User: What surface does this minibinder cover on its target, a BFN domain-containing protein?

Target: MVQMKVRGLLFDPRGNMYIVVLEDDTRTLPIWVGIPEANAIALELEKVLTPRPMTHDLIRNILESLNVSVQKIVVNDLRDNTYFATITLGRNGESVEVDSRPSDAIALALRTASPIYVDEVVLRMQSIESLDEWLKNVKPEDFGKSNA

Starting binder: GLDLRGMSPKDILLIIKLYIAGTDIIDKYDADADAVAEAMARPFRKLFEKYPRAARSLREMLREYLRRRRQ

Predicted complex (target, then binder):
Amino acid sequence: MVQMKVRGLLFDPRGNMYIVVLEDDTRTLPIWVGIPEANAIALELEKVLTPRPMTHDLIRNILESLNVSVQKIVVNDLRDNTYFATITLGRNGESVEVDSRPSDAIALALRTASPIYVDEVVLRMQSIESLDEWLKNVKPEDFGKSNA
Amino acid sequence: GLDLRGMSPKDILLIIKLYIAGTDIIDKYDADADAVAEAMARPFRKLFEKYPRAARSLREMLREYLRRRRQ
Repeated sequence: MVQMKVRGLLFDPRGNMYIVVLEDDTRTLPIWVGIPEANAIALELEKVLTPRPMTHDLIRNILESLNVSVQKIVVNDLRDNTYFATITLGRNGESVEVDSRPSDAIALALRTASPIYVDEVVLRMQSIESLDEWLKNVKPEDFGKSNA
Repeated sequence: GLDLRGMSPKDILLIIKLYIAGTDIIDKYDADADAVAEAMARPFRKLFEKYPRAARSLREMLREYLRRRRQ
């Protein structure tokens, strides 16, 4: 498993969807989600205060009231281009795993400051040789404000 | 946004990584978005010729990123 962070969200007009971009130092995993799912992530990513708790805020509040911690989430690719996630909850030294959509697991993990992991099998096609080669050869002068 | 219509997942990943790299370059070198897009044009010419709408969308996204950064 590889720990990743949410870089941000990109709109994909092909289906009125957003792409949740997860990253570590060298790798990226894009996850396509619907607009309501993207909004749940964006509200916490941008620290937007809402007048009433939204669904994922309520879930966090329920878990806190029950003294349940969110230990981690793990994003998987199970089958047929459907991404799955597992939320590991802990209480009193015991743990339980809950199946989740990646969007909901991410939205919760952000609210609880819990680590987000991605299964290695999902990341096996991460390096892109042409991009890595270009980045090696790029120089600051290539992007300077020489004629701005 | 990014216009991904008709793209393979591998090519989508490359476009997304180019956008991320482009935003990092903007931040690191205080670069103009169009200068970054121009620097990508030759090394990734085949990709952008295959997906001209994605190429335009990438440039527009870098411009939007820079606008937001300046606020």

Expert: It covers a largely hydrophobic patch of strands and a neighboring helical stretch near the target's C-terminus. All structures and outcomes here are computed predictions, plausible but untested by experiment.

User: The first trial combines Leu13→Tyr, Tyr29→Val and Phe44→His. What happens?

Expert: Leu13 touches target Pro30 and Ile128, Tyr29 meets target Pro140 and Phe143, and Phe44 rests on target Ser130, Leu131 and Trp134. The calculation strongly disfavors the combination. No reliable pose emerges, and the three effects cannot be separated.

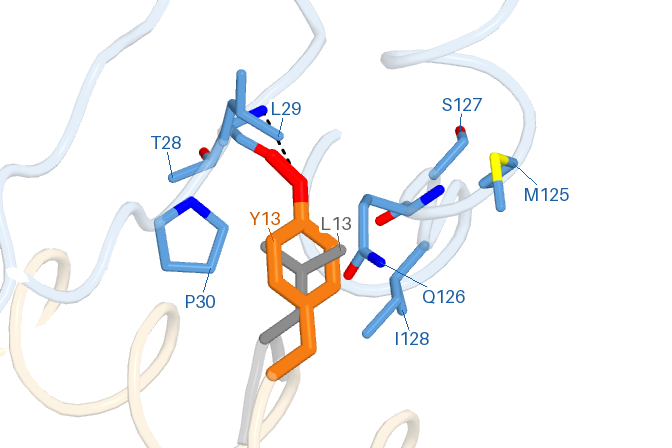
Leu13→Tyr, with the old side chain gray, the new one orange, and target residues including Pro30 and Ile128 blue. Here and below, any dashes link polar atoms that lie close in one sampled model; the discussion ignores those that don't recur across predictions.

User: What about Met40→Phe, Phe44→His and Ser57→Val?

Expert: Met40 and Phe44 share target Trp134, while Ser57 has no steady partner. This is a far poorer predicted binder, with no dependable placement. Disturbed packing around the tryptophan is one possible cause.

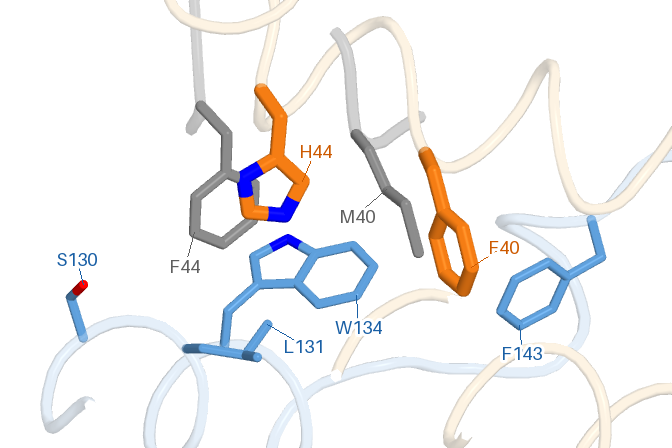
Phe44→His and Met40→Phe with target Leu131, Trp134 and Phe143.

User: And Arg5→Ser?

Expert: Arg5, in the binder's opening loop, lies against target Arg14. The prediction is essentially unchanged, so the start remains the working design. Serine only grazes target Pro13 and Arg14, and binder Asp30 loses its salt bridge to target Lys145, suggesting that neither original contact is crucial.

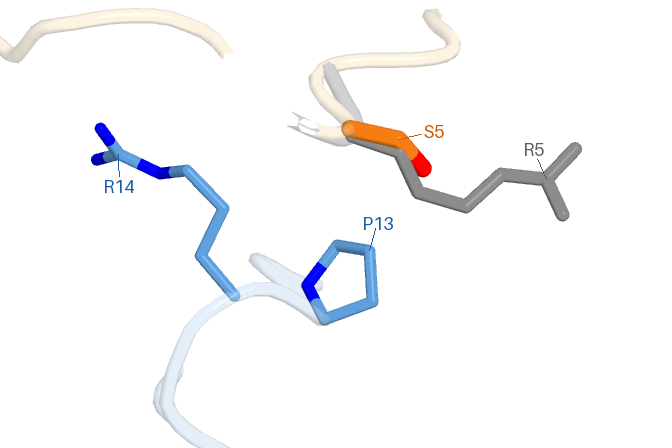
Arg5→Ser near target Pro13 and Arg14, with the old binder overlaid on the new pose.

User: How do Leu14→Phe, Lys17→Gly and Met61→Arg fare?

Expert: Leu14 touches target Ile128, Lys17 spans target Thr28, Ile128 and Leu131, and Met61 meets target Leu10. The set is heavily disfavored by the calculation and yields no trustworthy pose. Glycine could loosen the first helix, though its effect is not isolated.

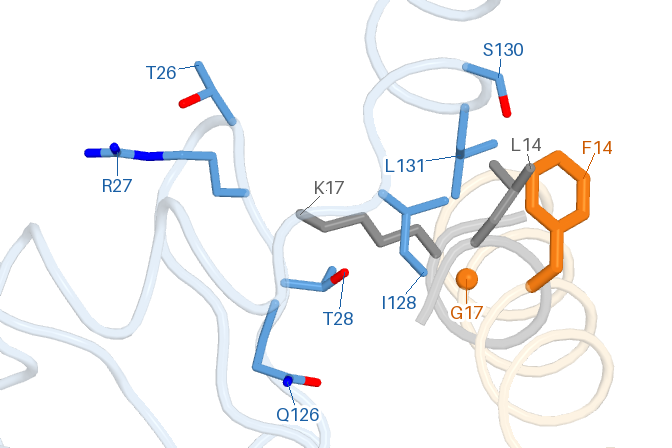
Lys17→Gly and Leu14→Phe with target Thr28, Ile128 and Leu131.

User: What does Met40→Phe do alone?

Expert: Met40, in the second helix, leans on target Trp134. The variant is a poorer predicted binder. Phenylalanine keeps that contact, but nearby packing shifts and binder Phe44 loses target Ser130. A rigid ring may fit less easily than flexible methionine.

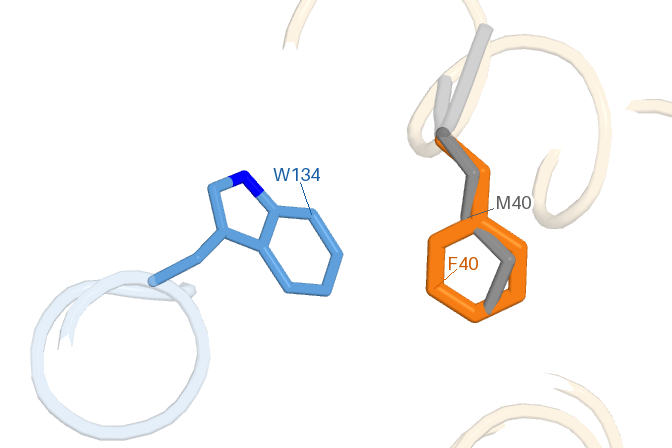
Met40→Phe beside target Trp134.

User: And Ala35→Met, in the same helix?

Expert: Ala35 just brushes target Phe143. The calculation has no real preference, so alanine stays. Methionine reaches target Phe143 and Gly144, but extra contact at this edge apparently adds little.

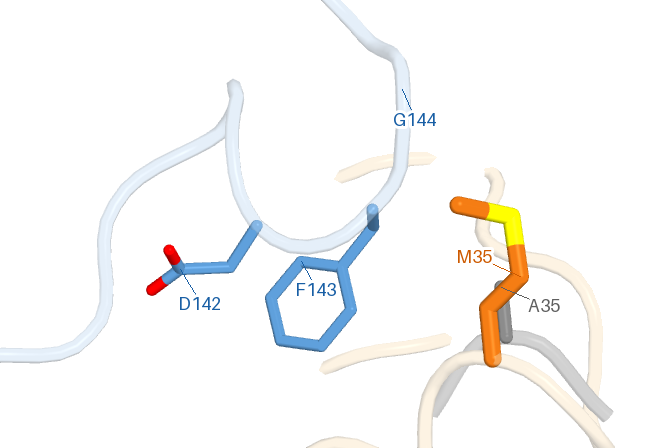
Ala35→Met with target Asp142, Phe143 and Gly144.

User: What about Phe44→Lys?

Expert: From a binder loop, Phe44 covers target Ser130, Leu131 and Trp134. Lysine makes a much poorer predicted binder, without a reliable pose. A charged chain probably cannot replace a nonpolar ring on this patch.

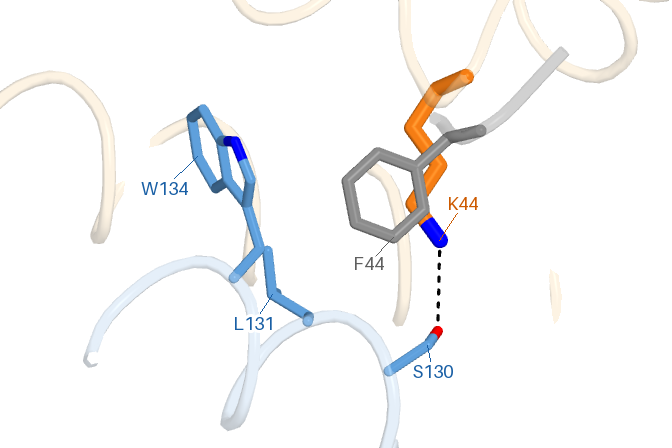
Phe44→Lys with target Ser130, Leu131 and Trp134.

User: Suppose Leu13→Phe, Leu14→Tyr and Ala35→Gly come together?

Expert: Both leucines touch target Ile128, Leu13 also meets target Pro30, and Ala35 skims target Phe143. The calculation strongly disfavors this trial, leaving the pose uncertain. The rings may crowd the interface, or glycine may weaken its helix.

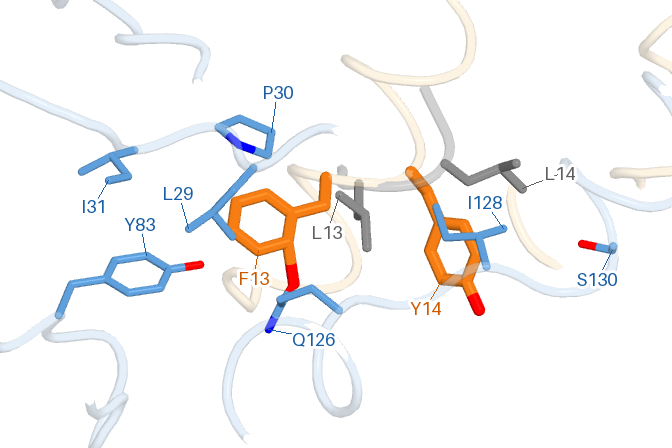
Leu13→Phe and Leu14→Tyr with target Pro30, Gln126 and Ile128.

User: And Leu14→Arg alone?

Expert: Leu14 extends from the first helix to target Ile128. The result is a poorer predicted binder with no convincing placement, perhaps because a charge suits that hydrophobic neighbor badly.

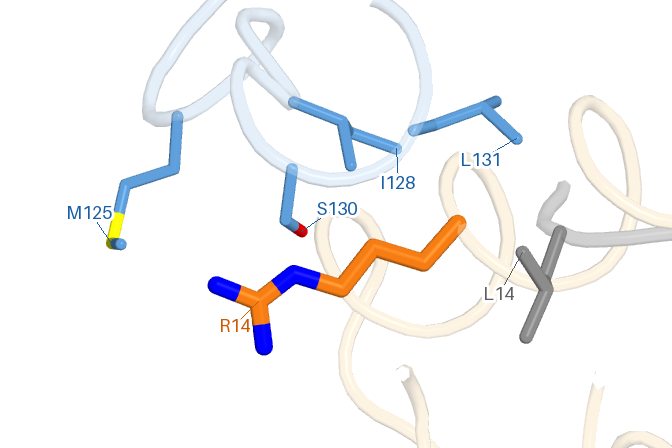
Leu14→Arg with target Met125, Ile128 and Leu131.

User: How about Leu14→Ile?

Expert: This replaces the same partner of target Ile128, and the calculation disfavors it. Isoleucine retains the contact, and binder Lys17 gains a hydrogen bond to target Thr28, so the contacts do not explain the decline.

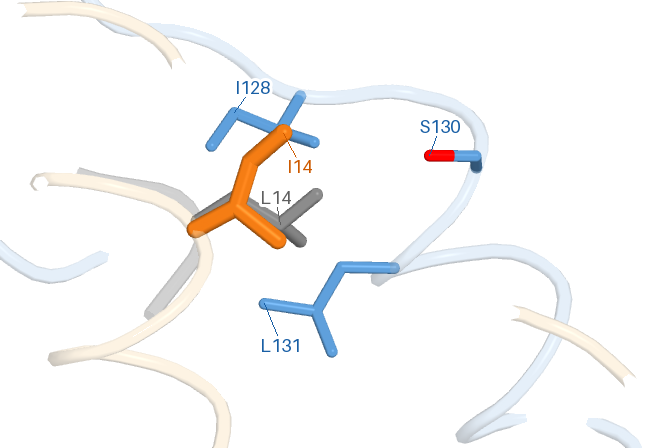
Leu14→Ile with target Ile128, Ser130 and Leu131.

User: What does Pro43→Ala do?

Expert: Pro43 ends the second helix, against target Trp134. Alanine is favored by the calculation and enters the working design. It still touches the tryptophan, while binder Leu18 gains target Leu131 and binder Asp30 loses its salt bridge. Removing proline's ring may let the helix settle more comfortably.

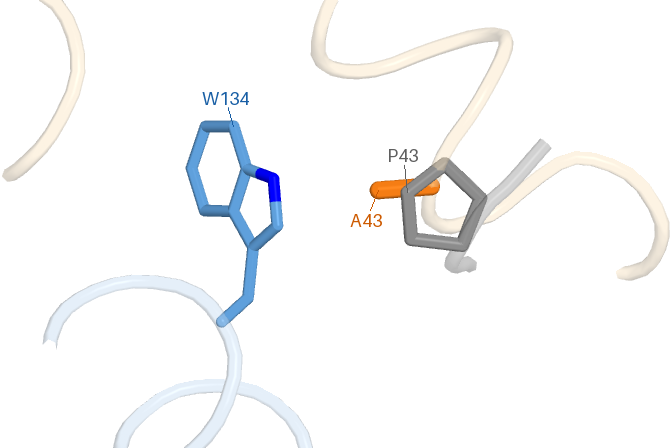
Pro43→Ala beside target Trp134.

User: And Phe44→His on that background?

Expert: Phe44 still lies across target Ser130, Leu131 and Trp134. Histidine gives a far poorer predicted binder. It keeps only the tryptophan contact, so a smaller, more polar ring seems unable to cover the patch.

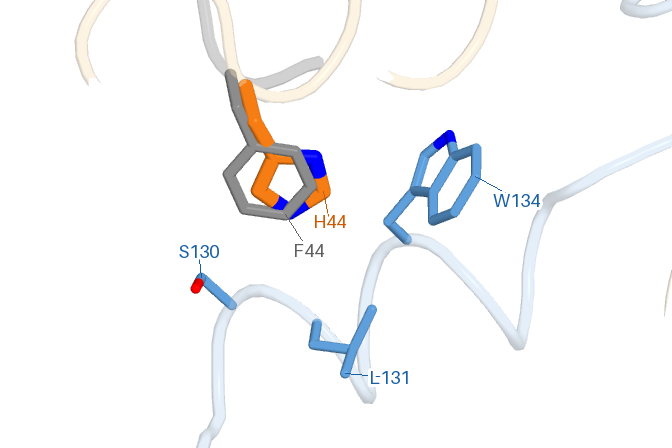
Phe44→His with target Ser130, Leu131 and Trp134.

User: What about Leu4→Asp?

Expert: Leu4, in the opening loop, touches target Asp12 and Arg14. This variant is a better predicted binder and becomes the working design. Aspartate makes no steady target contact here, so the reason is unclear; a polar residue may simply suit this loop.

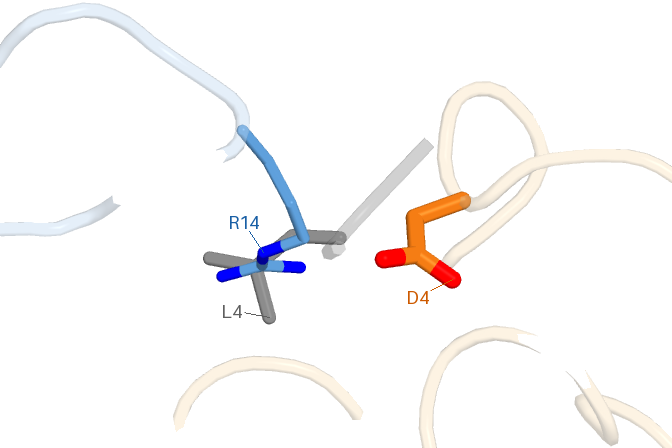
Leu4→Asp near target Arg14, with the old binder overlaid on the new pose.

User: How does Leu13→Tyr fare alone?

Expert: Leu13 now nestles among target Pro30, Trp32, Gln126 and Ile128. The calculation strongly disfavors tyrosine. It hydrogen-bonds to the backbone of target Thr28 and reaches target Leu29, but loses target Trp32. The site probably fits a compact aliphatic group better.

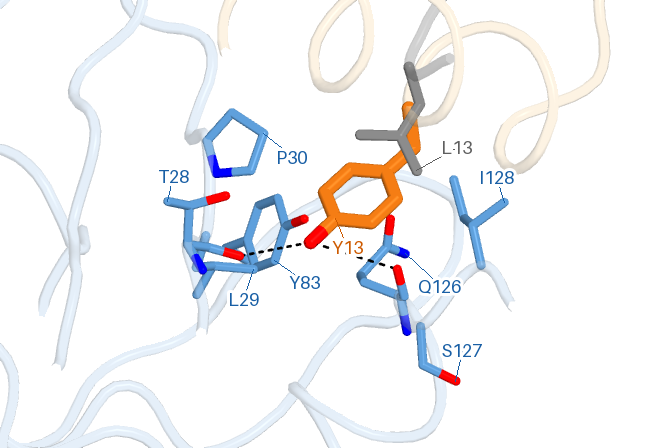
Leu13→Tyr with target Thr28, Leu29, Pro30 and Ile128.

User: What happens with Arg5→Ser, Ile12→Leu and Ser57→Val?

Expert: Ile12, in the first helix, touches target Arg14, while Arg5 and Ser57 have no steady partners. The trio is favored by the calculation, and all three join the working design. Leu12 reaches target Trp32 as well as Arg14, and binder Lys10 gains a hydrogen bond to the backbone of target Ser127. Ser5 and Val57 form no lasting target contacts. Leucine's packing may help, but no substitution can be credited individually.

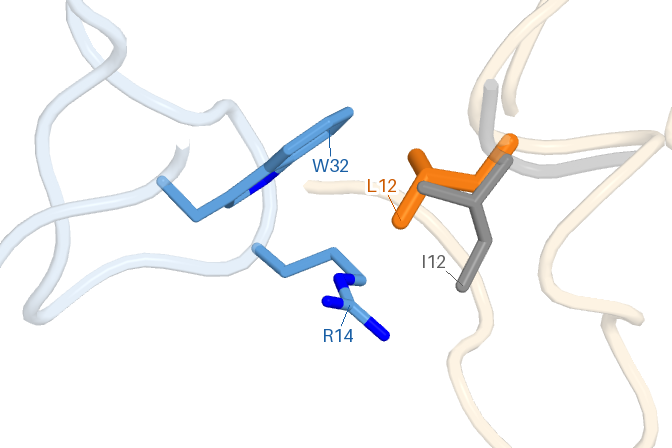
Ile12→Leu with target Arg14 and Trp32.

User: And Leu13→Tyr in this setting?

Expert: Leu13 again contacts target Pro30, Trp32, Gln126 and Ile128. Tyrosine yields a much poorer predicted binder. It keeps those partners and adds a hydrogen bond to the glutamine, so contacts alone do not explain the loss. Accommodating a bulky, polar ring may be costly.

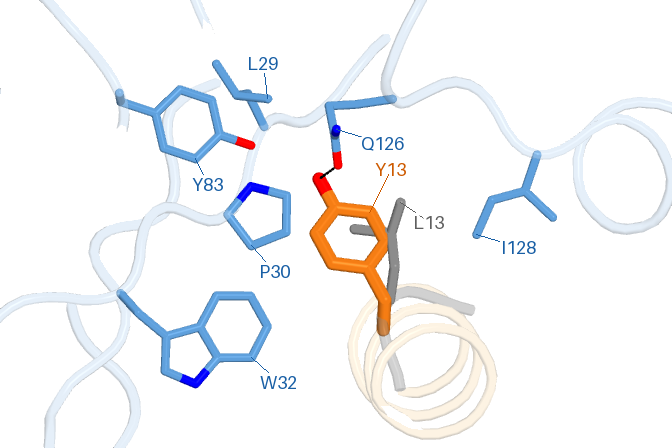
Leu13→Tyr with target Pro30, Trp32, Gln126 and Ile128.

User: What does Phe44→His do here?

Expert: Phe44 retains target Ser130, Leu131 and Trp134 as partners. Its replacement is sharply disfavored by the calculation. No reliable pose remains, again suggesting a need for a nonpolar ring.

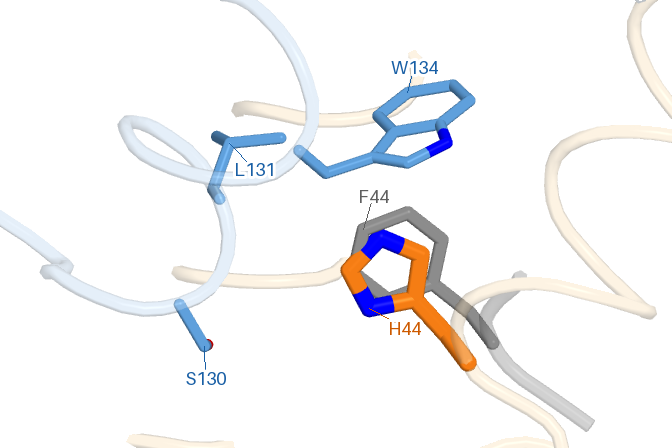
Phe44→His beside target Ser130, Leu131 and Trp134.

User: Which design comes out best?

Expert: The working design carrying Leu4→Asp, Arg5→Ser, Ile12→Leu, Pro43→Ala and Ser57→Val. It is a far better predicted binder than the start, with a confidently modelled interface.

Final binder: GLDDSGMSPKDLLLIIKLYIAGTDIIDKYDADADAVAEAMARAFRKLFEKYPRAARVLREMLREYLRRRRQ

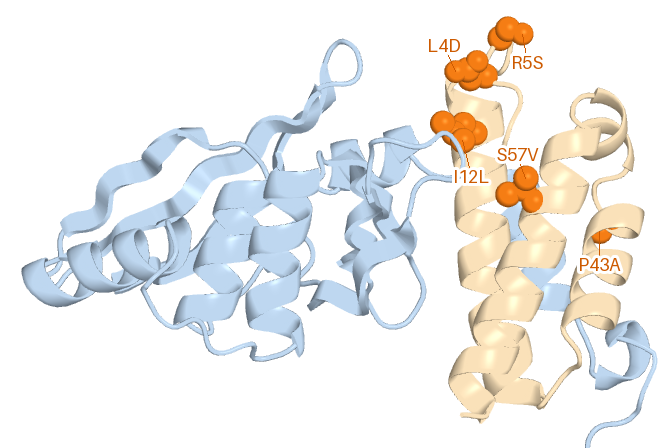
The final complex, with the target pale blue, the binder pale orange, and side chains that differ from the start as orange spheres.

User: What does this target want from a binder?

Expert: The predictions favor closely fitted hydrophobic side chains. The clearest cases are binder Leu13, between target Pro30, Trp32 and Ile128, and binder Phe44, on target Leu131 and Trp134. They also prefer leucine at binder position 14, against target Ile128, and flexible methionine at 40 and alanine at 43, both against target Trp134. The opening loop accepts polar residues, including aspartate at 4.

Other modelled contacts were never tested individually. Binder Leu12, Ile16 and Ile20 cover the target's strands, binder Thr23 and Asp24 make polar contacts with target Arg7, and binder Lys10 and Lys17 hydrogen-bond to the target's backbone. Binder Ile25, Tyr29 and Val36 surround target Phe143.

The predictions argue against tyrosine at binder position 13, arginine or isoleucine at 14, phenylalanine at 40, and histidine or lysine at 44. An added hydrogen bond does not appear to make up for a poor fit in a hydrophobic site.